# Edits to a nanobody against a PTS EIIB type-2 domain

The target is a PTS EIIB type-2 domain-containing protein from Bacilli, and the sequence here may be a single domain of it. The site centers on a helical surface where hydrophobic side chains lie beside a lysine and a run of acidic residues.

Target sequence: MNILTVCGMGSGSSLILKMNVDEILEAEGRDAEVEACDIGSVGAHSADLILATRDFKDPLEEYSVDKIFLGNVVDKVAIKKELDKYFEGKGN

Starting nanobody: EVQLVESGGGLVQPGGSLTLSCAASGFDSSKSDMAWYRQAPGKKRELVAGVDPGGQTGYMDSVKGRFTISRDNAKNSVYLQMNSLRAEDTAVYYCAARVEVGEGRYRIYWGQGTLVTVSS

Predicted structure:
């Protein structure tokens, strides 16, 4: 599965979020490709799941891909909780 | 064997500067996500800064404008320039690398850490 982490242009926050997600997935033994991009590049990527901060809810509404909105890109506990909830809903 | 060896930590006064170095061996660091993490006493390890193979960088908010991650591919090394240091920056700093260990499989490797103490 492909996961896309999305941030504002030039912010670097999507890379931080990607690296936190990579750490969580490795610890849980899950295989997923995680790619960081800015909001302007989302349409150029193929993804099964988008992770972003809630500021991007409206701009991302046009994409029919599953989405998780986070309050904090560095809060690994919250990120893990949302990922676990998503994967549980997928029958994991 | 993959190894990451940090250096450059020490005691520094508030407002001072330090450069941390991470020497990588056993893999080509230019093809890996590289990062600096830190862990203060009694706190969880937190991602401080990262750089990907394309040169994109990211920083935690509290260090933006003060810290700079950089990469020297010729030396297979990564650096963290830390300026305007504050007491809250006191921590053990770890270099980390996300390394491809098989076709499509990745593992995160960690160094042993270098201590940075910011105190007057």
């Amino acid at each position: 599965m492909n996961i896309l982490t999305v941030c504002g242009m030039g912010s670097g926050s999507s890379l931080i979020l990607k690296m936190n997600v990579d750490e969580i997935l490795e610890a849980e033994g899950r295989d997923a490709e995680v790619e960081a991009c800015d909001i302007g590049s989302v349409g150029a990527h193929s993804a099964d799941l988008i992770l972003a901060t809630r500021d991007f809810k409206d701009p991302l509404e046009e994409y029919s891909v599953d989405k998780i909105f986070l309050g904090n890109v560095v809060d690994k506990v919250a990120i893990k909780k949302e990922l676990d909830k998503y994967f549980e809903g997928k029958g994991n | 064997e993959v190894q990451l060896v940090e250096s450059g930590g020490g005691l520094v006064q508030p407002g001072g500067s330090l450069t941390l170095s991470c020497a990588a061996s056993g893999f080509d660091s230019s093809k890996s996500d590289m990062a600096w993490y830190r862990q203060a006493p009694g706190k969880k390890r937190e991602l401080v800064a990262g750089v990907d193979p394309g040169g994109q960088t990211g920083y935690m908010d509290s260090v933006k404008g003060r810290f700079t991650i950089s990469r020297d591919n010729a030396k297979n090394s990564v650096y963290l320039q830390m300026n305007s240091l504050r007491a809250e920056d006191t921590a053990v700093y770890y270099c980390a690398a996300r390394v491809e260990v098989g076709e499509g499989r990745y593992r995160i490797y960690w160094g042993q850490g270098t201590l940075v103490t910011v105190s007057s």

Structures and binding changes alike are computed rather than measured, reflecting how a model judges each variant's interface. Numbering is sequential along each chain and follows no antibody scheme.

At the start, the binder's Leu47 rests on target Ile16 and Met19, and its Gln56 on Leu15. Binder Asp33, Arg45 and Arg98 form salt bridges with target Lys18, Glu23 and Asp22, respectively. Each variant is made from the running best and compared with it.

## D52N

Binder Asp52, in CDR2, only grazes target Leu15. Predicted affinity with D52N is flat, and the edit is not kept. Asn52 makes the same marginal contact, suggesting that removing the charge matters little while the side chain stays small and polar.

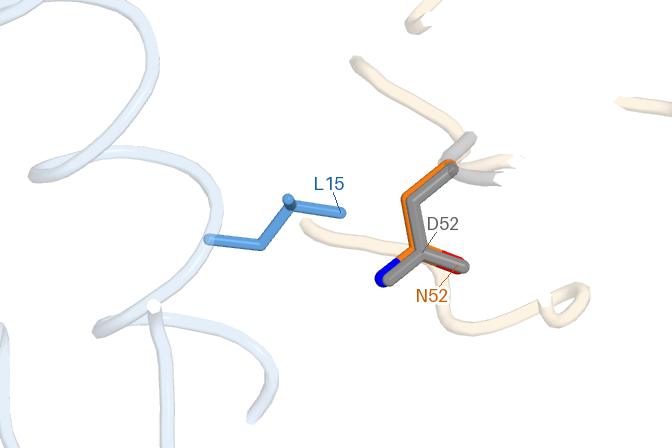
D52N beside target Leu15, with the old side chain in gray, the new one in orange and the target in blue. These views use one predicted model apiece and draw its polar contacts as dashes; the description keeps to bonds found in a majority of the models.

## T57G

Thr57, also in the binder's CDR2, lightly touches target Gly12 and Leu15. Introducing T57G is predicted to lower binding sharply, so threonine stays. The variant cannot be placed confidently on the target. Such faint contacts do not explain the loss, though glycine may loosen a backbone that the branched threonine helps hold in shape.

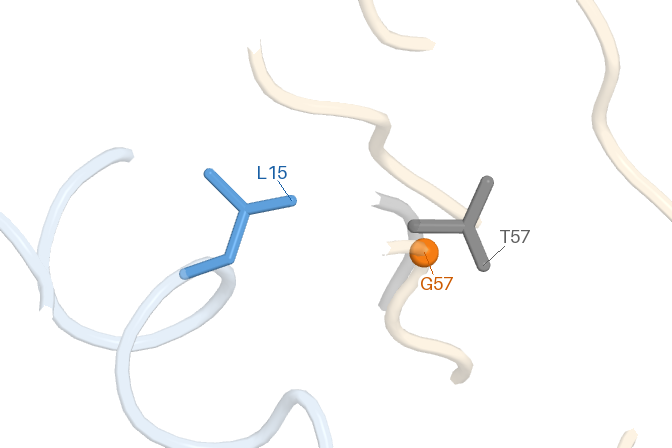
T57G shown with target Leu15.

## I108K

In CDR3, binder Ile108 lies against target Glu23 and Glu26, with a backbone hydrogen bond to Glu26. What I108K does is boost predicted binding, and this variant becomes the running best.

Lys108 forms a salt bridge with Glu23. Elsewhere, binder Tyr37 now meets Glu23, Asp52 settles against target Leu15, and Arg98 gains a salt bridge with target Glu26. A flexible, positive side chain probably suits this acidic patch better than a hydrocarbon does, and the neighboring contacts may add to the gain.

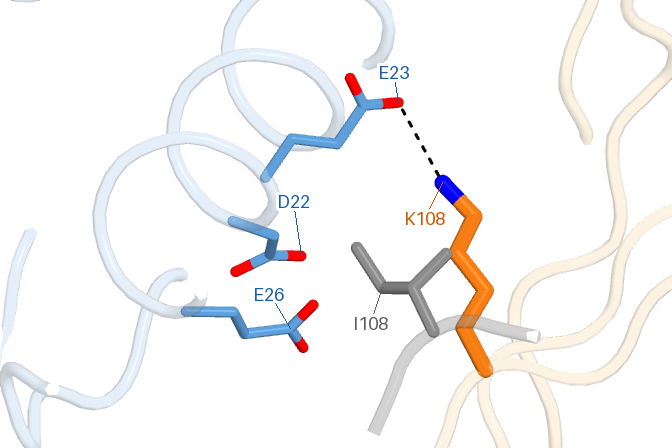
I108K with target Asp22, Glu23 and Glu26.

## Y59F

Binder Tyr59, in CDR2, just reaches target Ile16. It seems that Y59F, placed in the running best, is inconsequential for modelled binding, and it is not carried forward. Phe59 touches Ile16 just as lightly, so the tyrosine hydroxyl appears to contribute little.

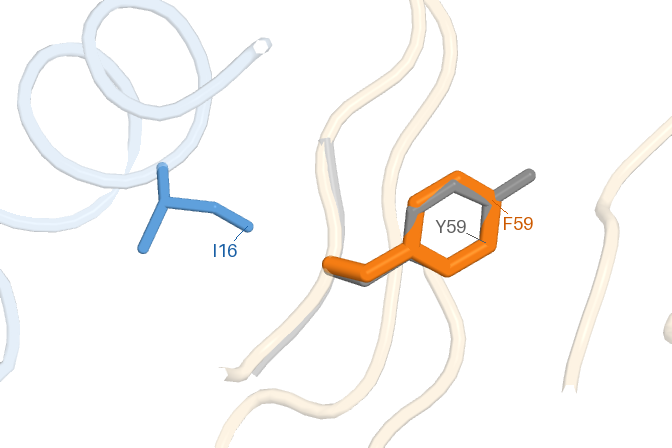
Y59F next to target Ile16.

## R98Y

Binder Arg98, in CDR3, lies against target Asp22 and forms salt bridges with Asp22 and Glu26, though it also sits near the like-charged Lys18. Predicted binding after R98Y deteriorates greatly, and arginine is retained. No reliable pose emerges. Tyrosine gives up the charge pairing, and its large, rigid ring may be unable to aim the hydroxyl at those acids.

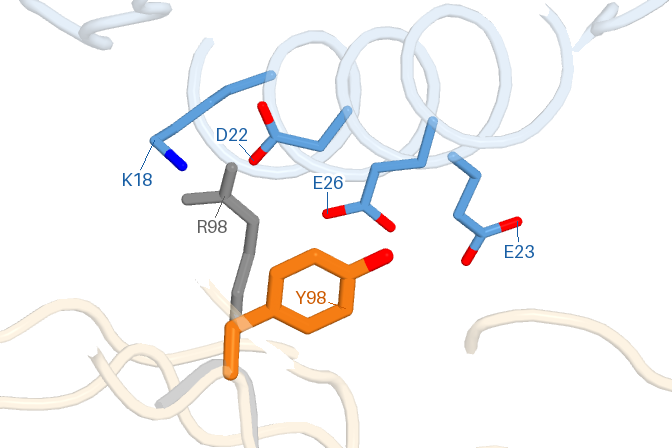
R98Y laid onto the earlier design's pose, with target Lys18, Asp22, Glu23 and Glu26.

## D52F/Y59M

These edits replace binder Asp52, which rests on target Leu15, and Tyr59, which brushes Ile16. With D52F/Y59M tried, binding drops steeply, per the model, and neither edit is kept. The complex is too uncertain to read contacts from. A phenyl ring could crowd position 52, but the loss cannot be assigned to either edit alone.

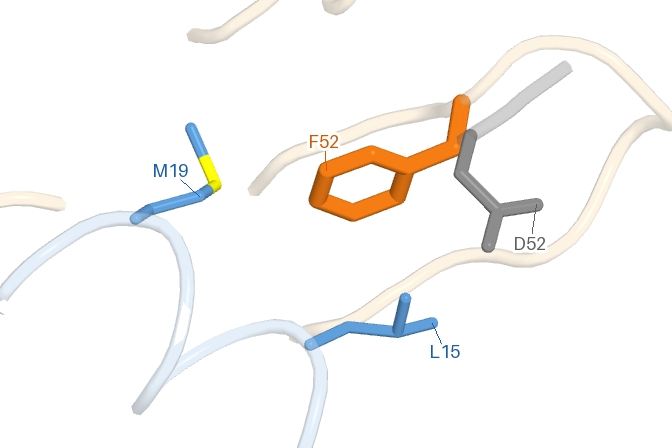
The D52F edit with target Leu15 and Met19.

## G50M

Binder Gly50, in CDR2, sits just within reach of target Leu15, Ile16 and Met19. Predicted affinity with G50M is far down, so glycine remains. The model finds no dependable placement for this variant. Methionine matches the hydrophobic character of the patch, but there is probably no room for it.

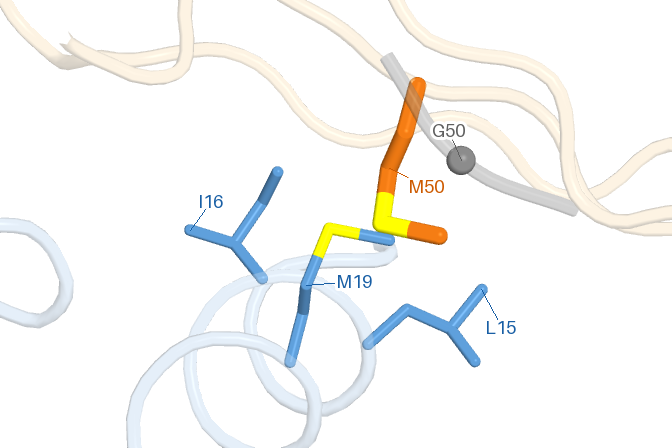
G50M with target Leu15, Ile16 and Met19.

## G50I

The same glycine, lightly touching target Leu15, Ile16 and Met19, now becomes a branched isoleucine. Introducing G50I is expected to lower binding severely, and the edit is set aside. Again there is no trustworthy pose. Both a flexible and a branched side chain fare badly, suggesting that glycine leaves space for the target helix to approach.

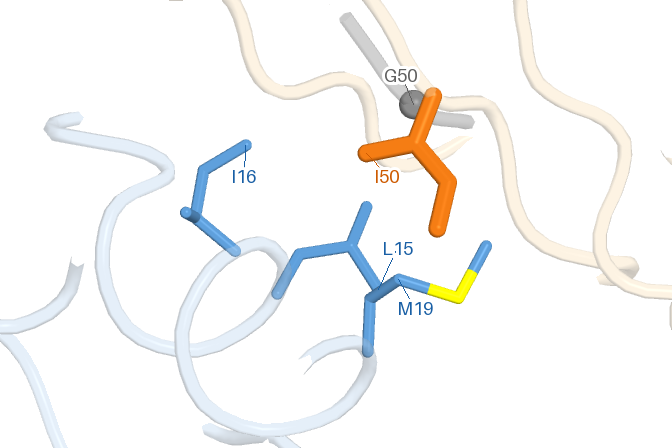
G50I facing target Leu15, Ile16 and Met19.

## R98F

Phenylalanine replaces binder Arg98, the salt-bridge partner of target Asp22 and Glu26. What R98F does, in the prediction, is reduce binding heavily, leaving the running best unchanged. The binder has no well-defined position on the target. A likely reason is that a bulky nonpolar ring offers the carboxylates neither a countercharge nor a hydrogen bond donor.

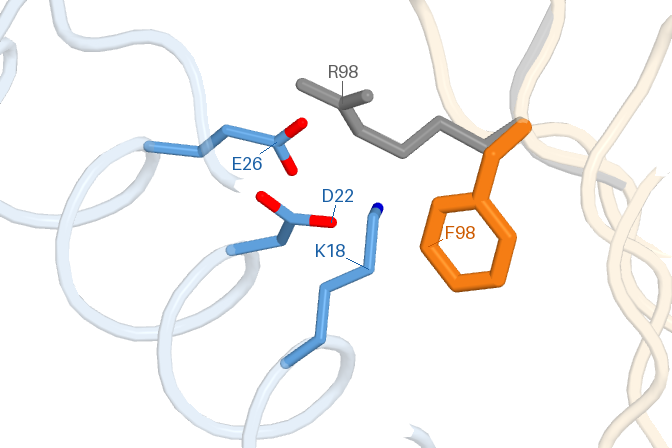
R98F overlaid on the earlier design's pose, with target Lys18, Asp22 and Glu26.

## G54D/R98F

Binder Gly54, in CDR2, has no consistent contact with the target, while Arg98 pairs with target Asp22 and Glu26. G54D/R98F seems strongly unfavorable to computed binding, and the pair is dropped. No credible pose results. R98F alone already causes a large loss, so this says little about G54D except that it provides no rescue.

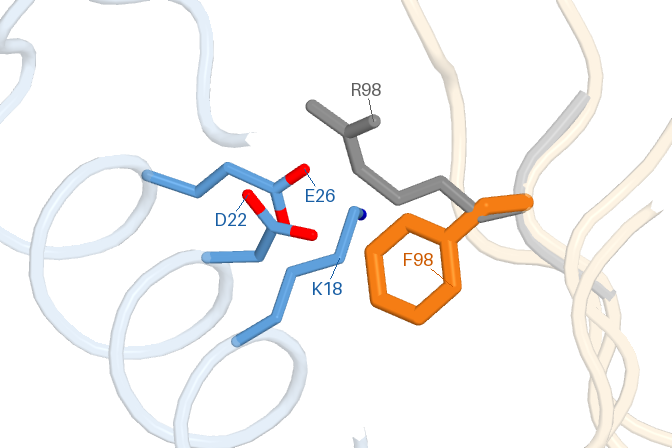
The R98F edit of G54D/R98F, laid onto the earlier design's pose with target Lys18, Asp22 and Glu26.

## Y59P/K108S

Binder Tyr59 skims target Ile16, and Lys108 holds a salt bridge with target Glu23. Predicted binding after Y59P/K108S remains comparable, and the running best stands.

The pose, however, is different. Pro59 grazes target Leu15, while Ser108 lies against target Met9 and hydrogen bonds to its backbone. Because the result describes another arrangement, it does not show that the lysine is dispensable in the original one.

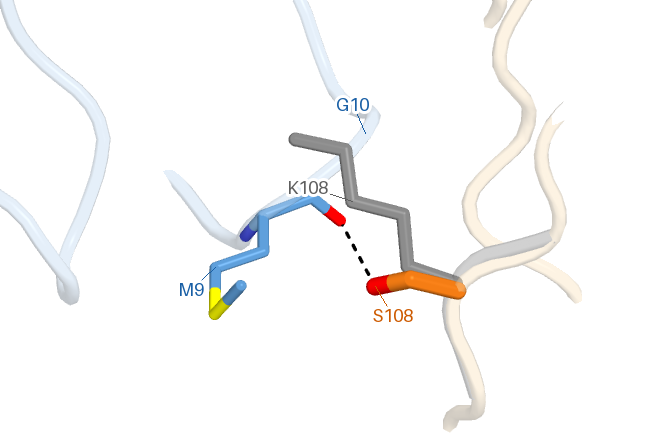
K108S with target Met9 and Gly10, the old binder laid onto the new pose.

## Q56M/R98H

Binder Gln56, in CDR2, rests on target Leu15, and Arg98 bridges to target Asp22 and Glu26 close to Lys18. With Q56M/R98H tried, binding rises, per the model, and both edits join I108K in the running best.

Met56 keeps the Leu15 contact and extends to target Gly12 and the strand residues Ala36 and Cys37. His98 sits against Asp22 and Glu26 and hydrogen bonds to Glu26. Methionine plausibly buries more nonpolar surface, while the compact histidine may keep a polar link to the acids with less repulsion from Lys18. Neither edit is tested alone, so the credit belongs to the pair.

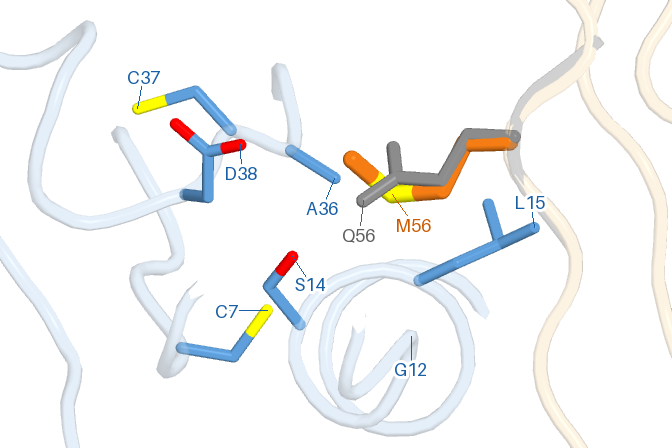
Q56M with surrounding target residues, including Gly12, Leu15, Ala36 and Cys37.

## Y59D

Binder Tyr59, still in slight contact with target Ile16, becomes aspartate. Predicted affinity with Y59D is down, and tyrosine is kept. Asp59 also only grazes Ile16, so the contacts do not account for the difference. A charge beside the hydrophobic patch may carry a cost that the uncharged phenylalanine avoids.

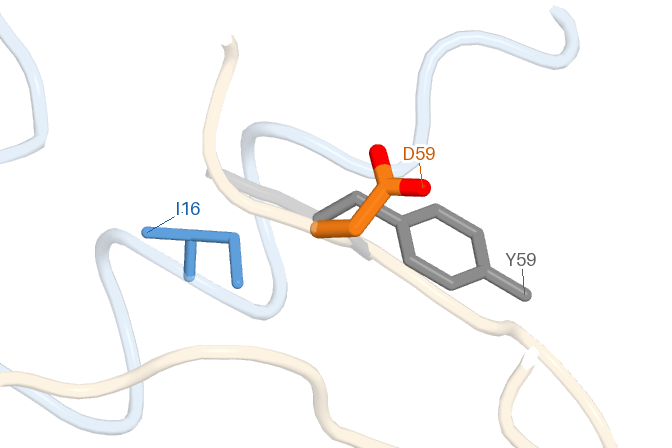
Y59D beside target Ile16.

## H98F

Binder His98 lies on target Asp22 and Glu26 and hydrogen bonds to the latter. Introducing H98F is predicted to lower binding drastically, so histidine stays. The variant yields no convincing pose. Taken with the other edits here, this suggests that a ring is not enough, and that histidine's smaller size and polar nitrogens are what suit the acids.

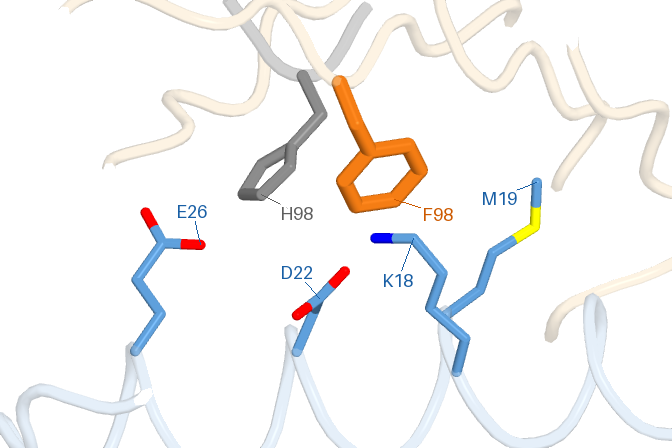
H98F with target Lys18, Met19, Asp22 and Glu26.

## D52L

Binder Asp52 sits against target Leu15. It seems that D52L, placed in the running best, is favorable to predicted binding, and it is carried forward.

Leu52 contacts both Leu15 and Lys18 of the target, although binder Asp33 loses its packing against Met19, and Tyr37 its packing against Glu23. Leucine probably suits Leu15 and the hydrocarbon stem of Lys18. Since asparagine makes no clear difference in an earlier background, added nonpolar contact is a likelier cause than loss of charge. The poor showing of D52F/Y59M leaves open a limit on size.

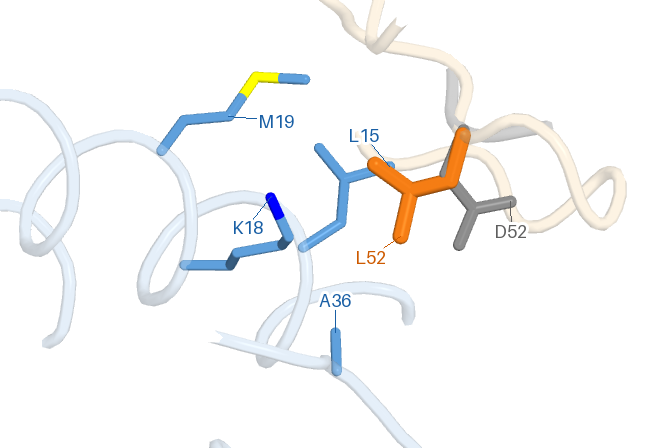
D52L with target Leu15, Lys18, Met19 and Ala36.

## G104D

Binder Gly104, in CDR3, makes glancing contact with Glu33 on a target strand. Modelled binding after G104D deteriorates, and the edit is not adopted. Asp104 presses against Glu33, bringing negative charges together, and the pose shifts. Repulsion is the likely cause, perhaps along with the loss of glycine's backbone freedom.

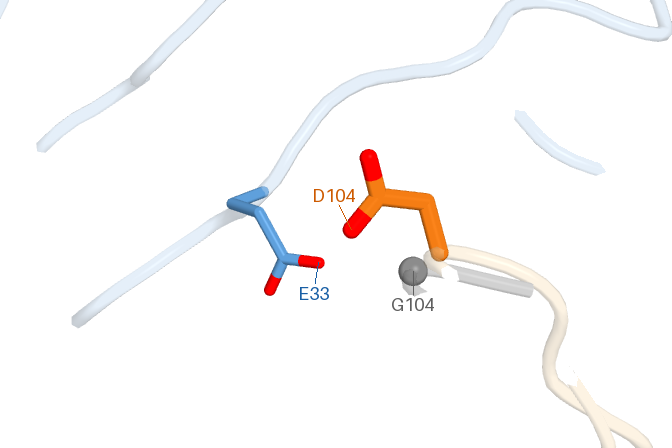
G104D next to target Glu33.

## D52L/Q56M/R98H/I108K

The best design overall carries D52L/Q56M/R98H/I108K. Its predicted binding is far better than that of the start, and its interface is modelled with moderate confidence.

Final nanobody: EVQLVESGGGLVQPGGSLTLSCAASGFDSSKSDMAWYRQAPGKKRELVAGVLPGGMTGYMDSVKGRFTISRDNAKNSVYLQMNSLRAEDTAVYYCAAHVEVGEGRYRKYWGQGTLVTVSS

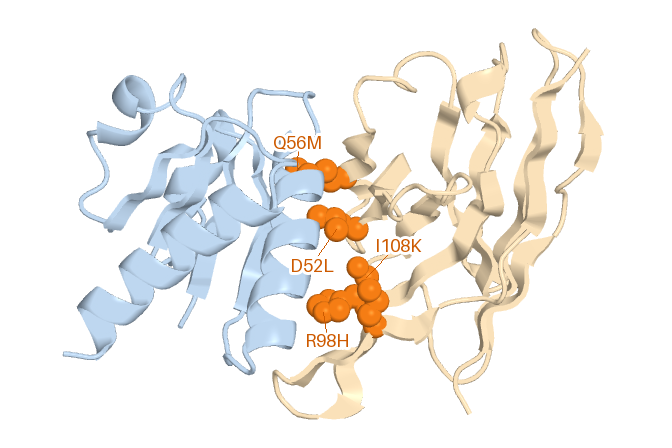
The whole final complex, with the target in pale blue, the binder in pale orange and the side chains that differ from the start as orange spheres.

## What this target wants from a binder

The predictions favor nonpolar side chains over the hydrophobic part of the site. Binder Leu47 covers target Ile16 and Met19, Ala35 meets Met19, Leu52 lies on Leu15 and Lys18, and Met56 reaches from Leu15 to Ala36 and Cys37.

Over the charged part, they favor complementary charges and hydrogen bond donors. Binder Asp33 pairs with target Lys18, while Lys108 forms a salt bridge and Tyr37 a hydrogen bond with target Glu23. Binder position 98 faces Asp22 and Glu26 and does best with a nitrogen-bearing donor, either arginine or, alongside Met56, histidine.

The predictions argue against phenylalanine or tyrosine at binder position 98, bulky replacements for Gly50, and glycine in place of Thr57, all of which bring large losses. Aspartate at position 59 or 104 costs less but is also best avoided. Gly50 and Thr57 hardly touch the target, so a faint contact should not be taken to mean that a position is free to change.